# Side-chain changes in a minibinder for a cyclic nucleotide-binding protein

The target was a cyclic nucleotide-binding domain-containing protein from Desulfosarcina, possibly a single domain of it. Its site was a long, mostly helical surface of hydrophobic side chains interspersed with polar and charged ones.

Target sequence: MTSINSKNVLKKAIINCLAGIPIFAELDSDELNTVADHLHVSRLESGDIVFSEGDPGDEVCFVVDGTLDVLKRYNGKVEKKIAIKAPGGSIGEMGVIGNFSRTATVKAQTDATLLTLTRNRFDQICNGHPKIGVKILRAIAQLLSLHLRDTSQELLERISPRN

The binder had 65 residues, forming two helices joined by a loop.

Starting sequence: PSEEIVRLYEAFVRDGLEKSNAILDAARKIKDPEIGREAVKALRDFGERDLKKEADKFERAMAAA

A model of the two together, with the target as the first chain:
């Protein structure tokens, strides 16, 4: 077995996955290679909990393979599925820049593979590669702008029904 | 406008400001002074402009109701 060839194939697959993720959209392939060195790979079995609603958040997760359910608790006990995260999806982008509690429980629907970037590792990127850090922060700001527009549209629909 | 709609608007603005401040705070931790200053400038202009634009749209909609 050629472990060098296996590592190269895995790393190329990781870089290809990262290239499709909005917070890395401004990075070139050399920069993506640098980011990949700061990620942790996690393997999950169906039913595993990634994190629970209310947990402190200090990392962002990216789905490489498999599917995750996003669950929200209502009336204290009833959990409802409010979203699904598929390959290329991300959860918890704000975890690398702030102290935000998890607003939902995330659970593996299938066996899954995740990539994780912690705040400490993001800080290492910013310290050693400040230009990469800025590109990621700018992409997070652009993602938040899109989320602002989506939320604004939903609220406007409550004021001005279309039909 | 209803009190529920006003509460939703205020939560929307508060959440946006909190996230914008978190991004700016992260940019301020970048130790390279030239790159850090450029980051703060770019992020402030982008984040504040976009949040203000969406808040203004909501305020106009509430005034028209």
């Amino acid at each position: 077995m050629t472990s060098i060839n296996s590592k190269n194939v895995l790393k190329k697959a990781i870089i290809n996955c990262l290239a499709g993720i909005p917070i890395f959209a401004e990075l070139d392939s050399d920069e993506l290679n640098t980011v990949a060195d700061h990620l942790h790979v996690s393997r999950l079995e169906s039913g595993d909990i990634v994190f629970s609603e209310g947990d402190p958040g200090d990392e962002v997760c990216f789905v490489v393979d498999g599917t995750l359910d996003v669950l929200k608790r209502y009336n204290g006990k009833v959990e409802k599925k409010i979203a699904i995260k598929a390959p290329g999806g991300s959860i918890g982008e704000m975890g690398v820049i702030g102290n935000f509690s998890r607003t939902a429980t995330v659970k593996a629907q299938t066996d899954a593979t995740l990539l994780t970037l912690t705040r400490n590792r993001f800080d290492q990127i910013c310290n050693g590669h400040p230009k990469i850090g800025v590109k990621i922060l700018r992409a997070i700001a652009q993602l938040l702008s899109l989320h602002l527009r989506d939320t604004s549209q939903e609220l406007l629909e409550r004021i001005s029904p279309r039909n | 406008p209803s009190e529920e709609i006003v509460r939703l608007y205020e939560a929307f603005v508060r959440d946006g400001l909190e996230k914008s401040n978190a991004i700016l705070d992260a940019a301020r931790k970048i130790k390279d002074p030239e790159i850090g200053r450029e980051a703060v400038k770019a992020l402030r202009d982008f984040g504040e402009r976009d949040l203000k634009k969406e808040a203004d749209k909501f305020e106009r909609a509430m005034a028209a109701a």

All structures and outcomes here were computed, and none came from an experiment. Each step mutated the parent sequence, meaning the best design so far, and was compared with it.

## Step 1: A26D + I30Y

A26D + I30Y gave a far poorer predicted binder. In the parent sequence, A26 on helix 1 lay against target I97 and L137, while loop residue I30 grazed the surface around target P130. The variant could not be placed reliably. A carboxylate beside hydrophobic residues may have been costly, but the two mutations' effects were not separated.

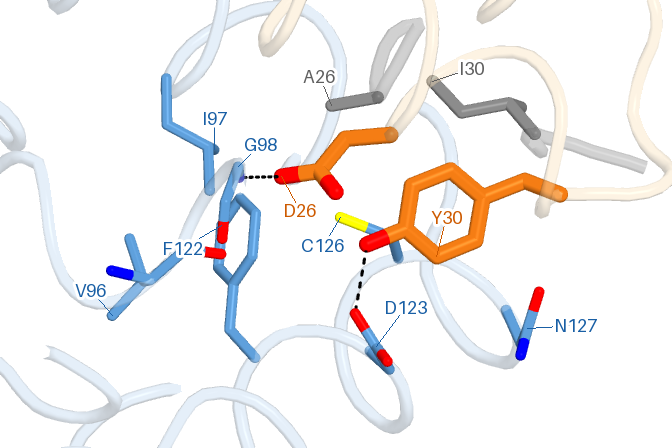
A26D + I30Y near target I97, F122, D123 and C126, with old side chains gray, new ones orange and target residues blue. In every panel, a dashed line is a polar contact in that particular model; a bond that most other predictions lack is treated as absent in the text.

## Step 2: D50Q

D50Q made a better predicted binder and was carried forward. At this helix 2 position, both aspartate and glutamine touched target S145 and hydrogen-bonded to it. The longer, neutral amide may have made that bond with a smaller penalty for shedding water. Binder I5 also gained contact with target R158, and binder F58 with target L156.

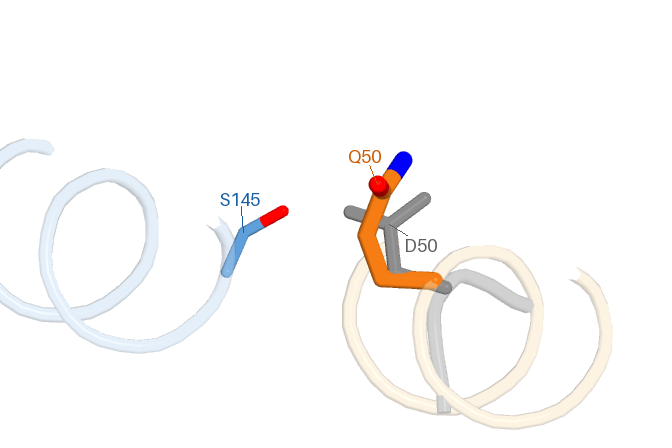
D50Q beside target S145.

## Step 3: I23W

With I23W, the design was a much poorer predicted binder. Isoleucine on helix 1 had nestled among target I97, I140, A141 and L144. Tryptophan lost L144, suggesting that its broad, rigid ring fitted this hydrophobic patch less well.

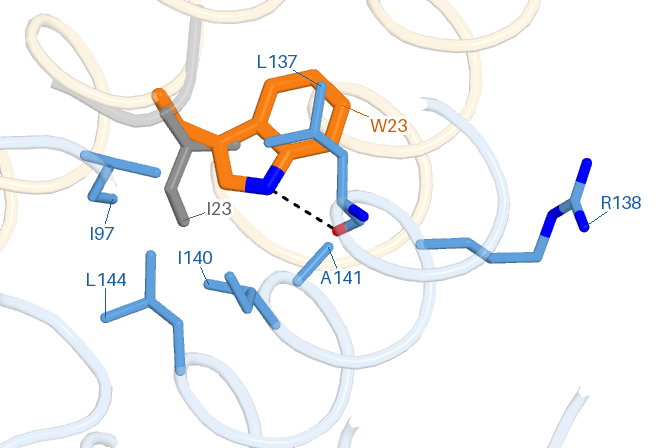
I23W among target I97, I140, A141 and L144.

## Step 4: A22I + E54D

A22I + E54D produced a far poorer predicted binder, with no dependable docking position. Binder A22 had rested on target I97 and F100, and E54, on helix 2, had touched target R149 and hydrogen-bonded to S152. Crowding by isoleucine or the shorter reach of aspartate could have been responsible.

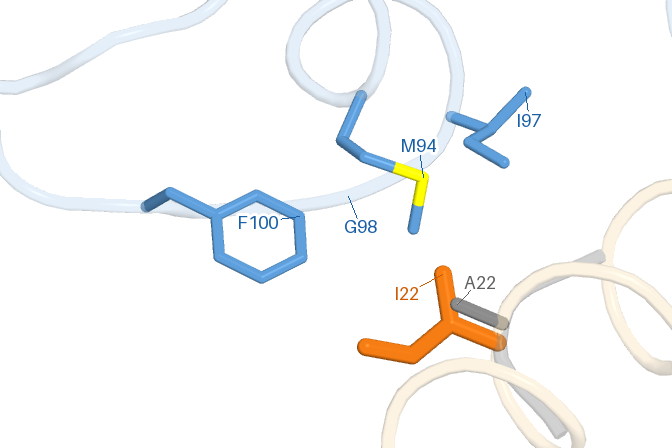
A22I near target I97 and F100.

## Step 5: K19Q

K19Q yielded a poorer predicted binder. The helix 1 lysine had lain against target M94, F100 and L144, whereas glutamine missed M94. Lysine has a long hydrocarbon stem beneath its charge, which probably served as a packing surface here.

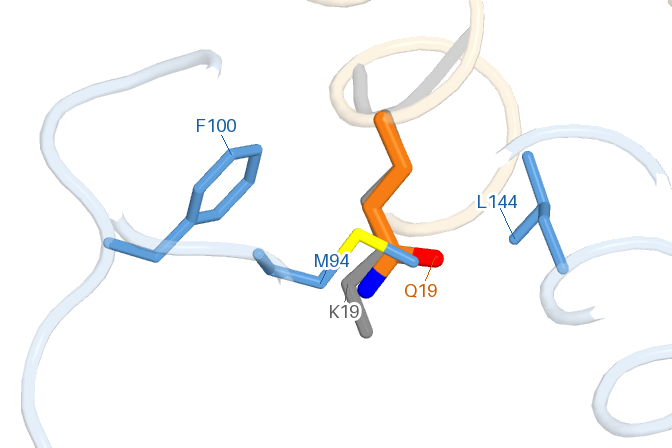
K19Q with target M94, F100 and L144.

## Step 6: A26Y + F46S

The A26Y + F46S variant was a much poorer predicted binder. Tyrosine kept alanine's partners, reached target F122 and hydrogen-bonded to D123. On helix 2, serine gave up phenylalanine's contacts with target A141, Q142 and S145 and touched L148 instead. The binder shifted, and its E4 lost a salt bridge to target R158. Removing the ring may have undermined the middle of the interface, although either mutation could have caused the shift.

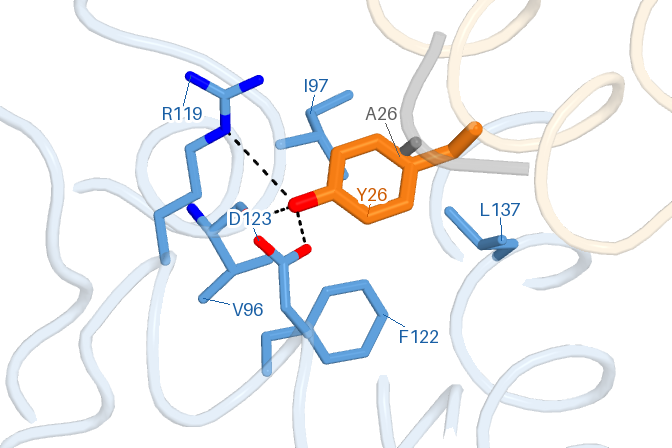
A26Y near target I97, F122, D123 and L137.

## Step 7: L8Y + K31L

L8Y + K31L resulted in a far poorer predicted binder. Early in helix 1, L8 had contacted target L155, while K31 in the loop met target N127. The new complex was too uncertain to show which mutation mattered.

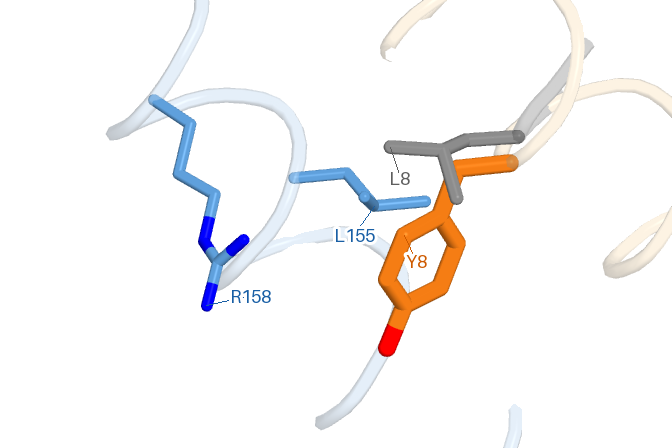
L8Y beside target L155 and R158.

## Step 8: I30L

I30L led to a poorer predicted binder. Leucine retained the loop's contacts with target C126 and P130 and added V134, but distant binder F58 lost target L155. Altered branching may have nudged the whole binder, since the local contacts did not explain the decline.

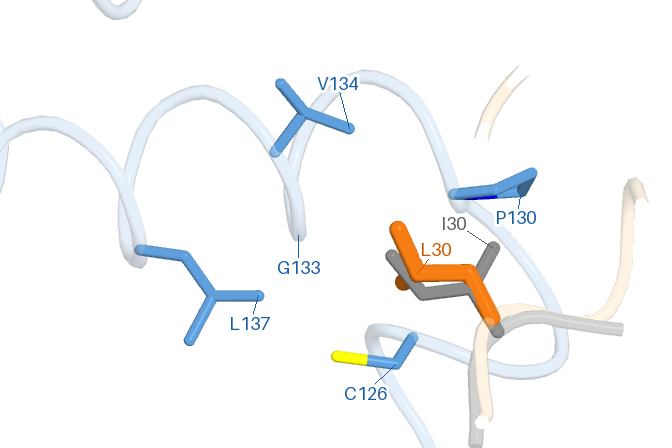
I30L near target C126, P130 and V134.

## Step 9: F58E

F58E made the design a far poorer predicted binder. Late in helix 2, phenylalanine had covered target L155, L156 and I159. No trustworthy bound arrangement emerged with glutamate, plausibly because these hydrophobic residues offered nothing to compensate for burying a charge.

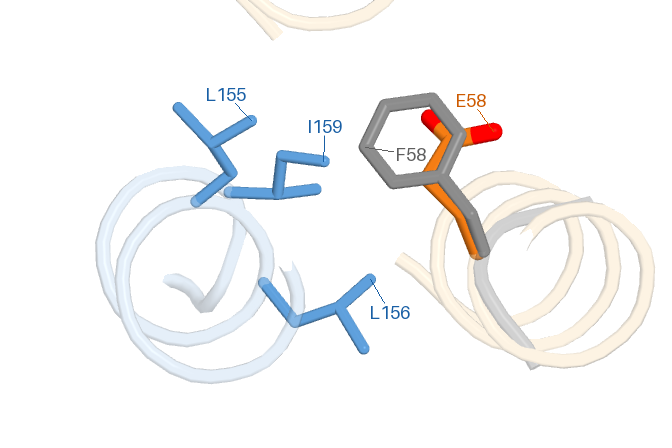
F58E facing target L155, L156 and I159.

## Step 10: A27R

A27R was a poorer predicted binder than the parent sequence. The helix 1 alanine had only brushed target L137, and arginine found no lasting partner. Binder K29 and I30 gained contacts, but A22 and I23 lost target I97, and binder F58 lost target L155. Accommodating arginine may have loosened this hydrophobic packing.

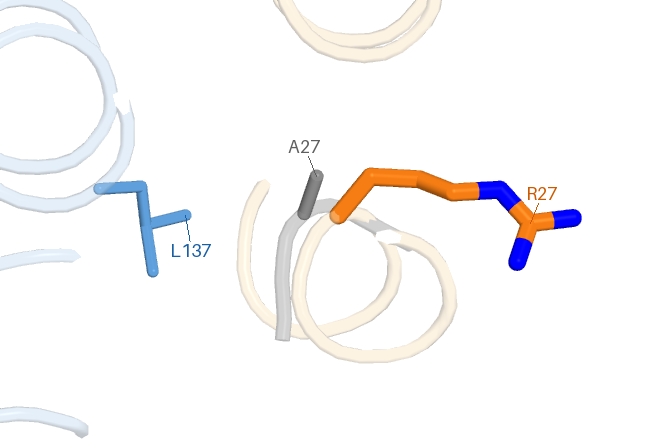
A27R near target L137.

## Step 11: L8F + A61E

L8F + A61E gave a much poorer predicted binder. Phenylalanine touched target L155, as leucine had. Near the end of helix 2, alanine had skimmed target L156 and I159, while glutamate lay against L156. A charge on that hydrophobic surface may have hurt, but so may the bulkier ring at binder position 8.

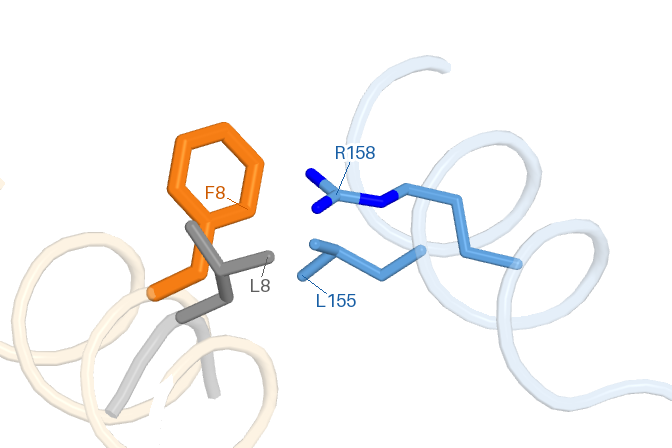
L8F beside target L155 and R158.

## Step 12: A22L + E54K

Combining A22L + E54K produced a far poorer predicted binder. Leucine still met target I97 and F100. Lysine stayed against target R149 and S152 but lacked glutamate's hydrogen bond to the serine. That loss, repulsion from the arginine, or crowding by leucine could each have contributed.

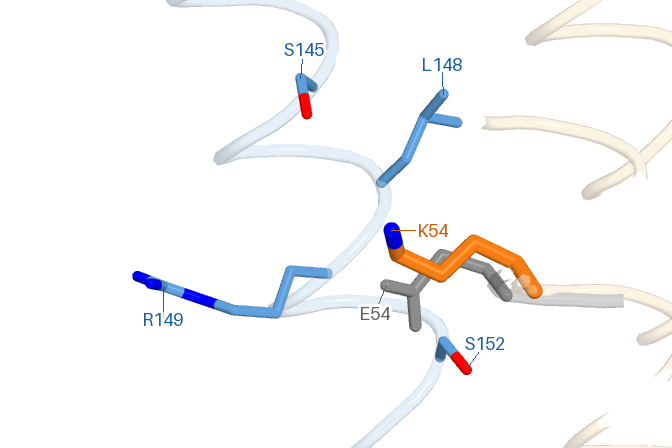
E54K near target R149 and S152.

## Step 13: E18L + K19Y

E18L + K19Y left the design a much poorer predicted binder. Binder position 18 remained at the fringe of target F100, and tyrosine kept lysine's partners, target M94, F100 and L144. The contacts did not account for the drop.

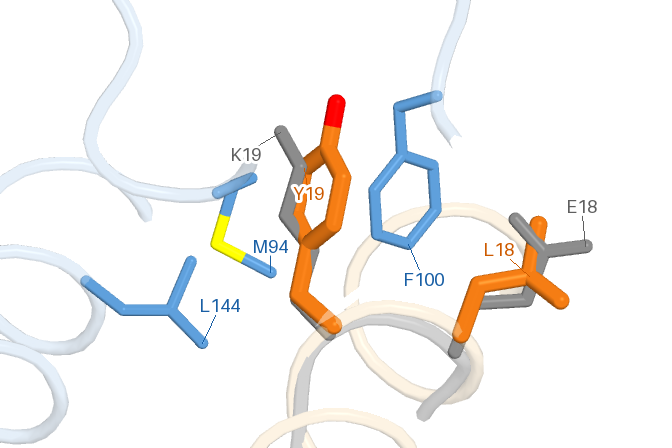
E18L + K19Y with target M94, F100 and L144.

## Step 14: A42E + F58I

A42E + F58I yielded a better predicted binder, and both mutations joined D50Q in the parent sequence. On helix 2, A42 had lacked a stable partner, whereas glutamate formed a salt bridge with target R138. Isoleucine kept phenylalanine's contacts with target L155 and L156 and traded I159 for S152, while binder F12 lost target L155. The charge pair, the reshaped hydrophobic contact or both may have helped.

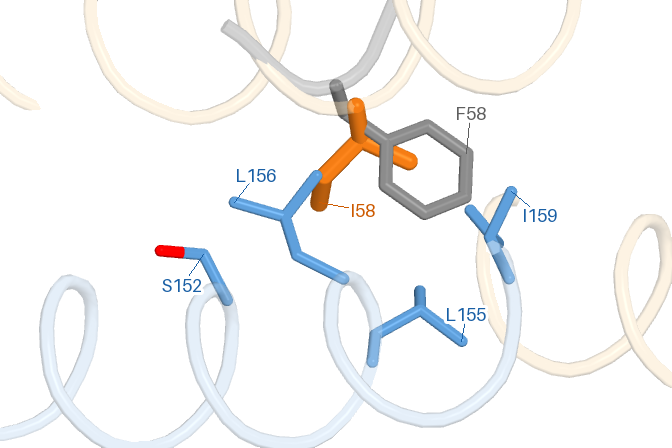
F58I among target S152, L155, L156 and I159.

## Step 15: L8D

L8D was about as good a predicted binder as the parent sequence and was not kept. Leucine had leaned on target L155 and R158, while aspartate formed a salt bridge with R158. Binder M62 also reached target I159. These gains may have offset the lost packing.

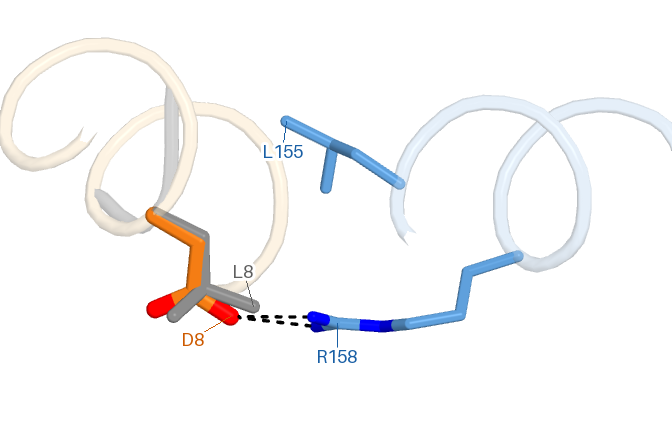
L8D beside target L155 and R158.

## Step 16: A26W

A26W gave a comparable predicted binder, so the parent sequence stayed. Tryptophan retained target I97 and L137, hydrogen-bonded to the I97 backbone and reached R119, F122, D123 and C126. Meanwhile, binder K53 approached the like-charged target R149, and binder E18 lost target F100, possibly cancelling any benefit. A large ring evidently had room here, which pointed to F46S as the likelier problem in step 6.

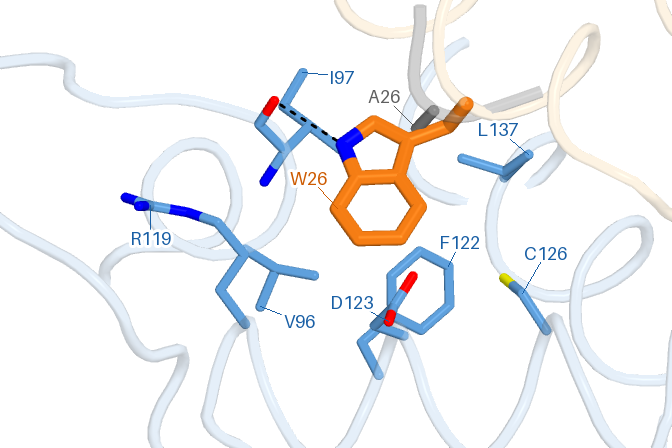
A26W among target I97, R119, F122, D123, C126 and L137.

## The final design

The best design carried A42E + D50Q + F58I. It was a far better predicted binder than the start, with a confidently modelled interface.

Final sequence: PSEEIVRLYEAFVRDGLEKSNAILDAARKIKDPEIGREAVKELRDFGERQLKKEADKIERAMAAA

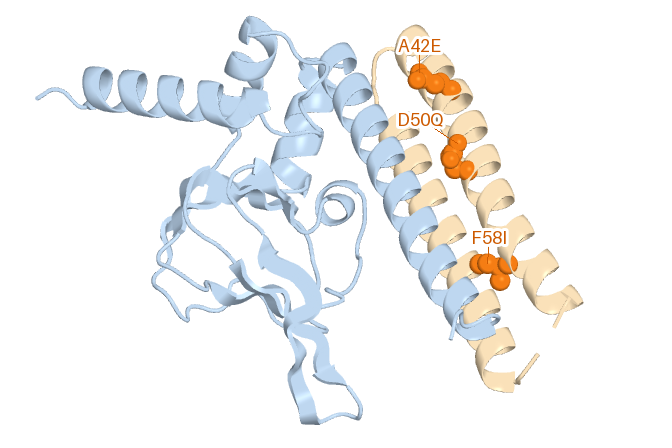
The final complex, with the target pale blue, the binder pale orange and the A42E, D50Q and F58I side chains as orange spheres.

## What this target wants from a binder

The predictions favored hydrophobic packing along both binder helices. On helix 1, that meant the long stem of K19 and the branched I23 against the patch formed by target M94, I97, F100 and L144. On helix 2, it meant a hydrophobic residue at 58 against target L155 and L156. Binder A22, F46 and E54 also seemed worth keeping, though each was changed only alongside another residue.

Among polar contacts, the predictions favored glutamine over aspartate at binder position 50, facing target S145. The best design also placed glutamates at 42 and 54, opposite target R138 and R149/S152.

Binder position 8 tolerated aspartate and 26 tolerated tryptophan, without predicted gain. The predictions argued against tryptophan at 23, glutamate at 58, arginine at 27, glutamine at 19 and even leucine at 30. Extra contacts alone did not ensure a better predicted binder.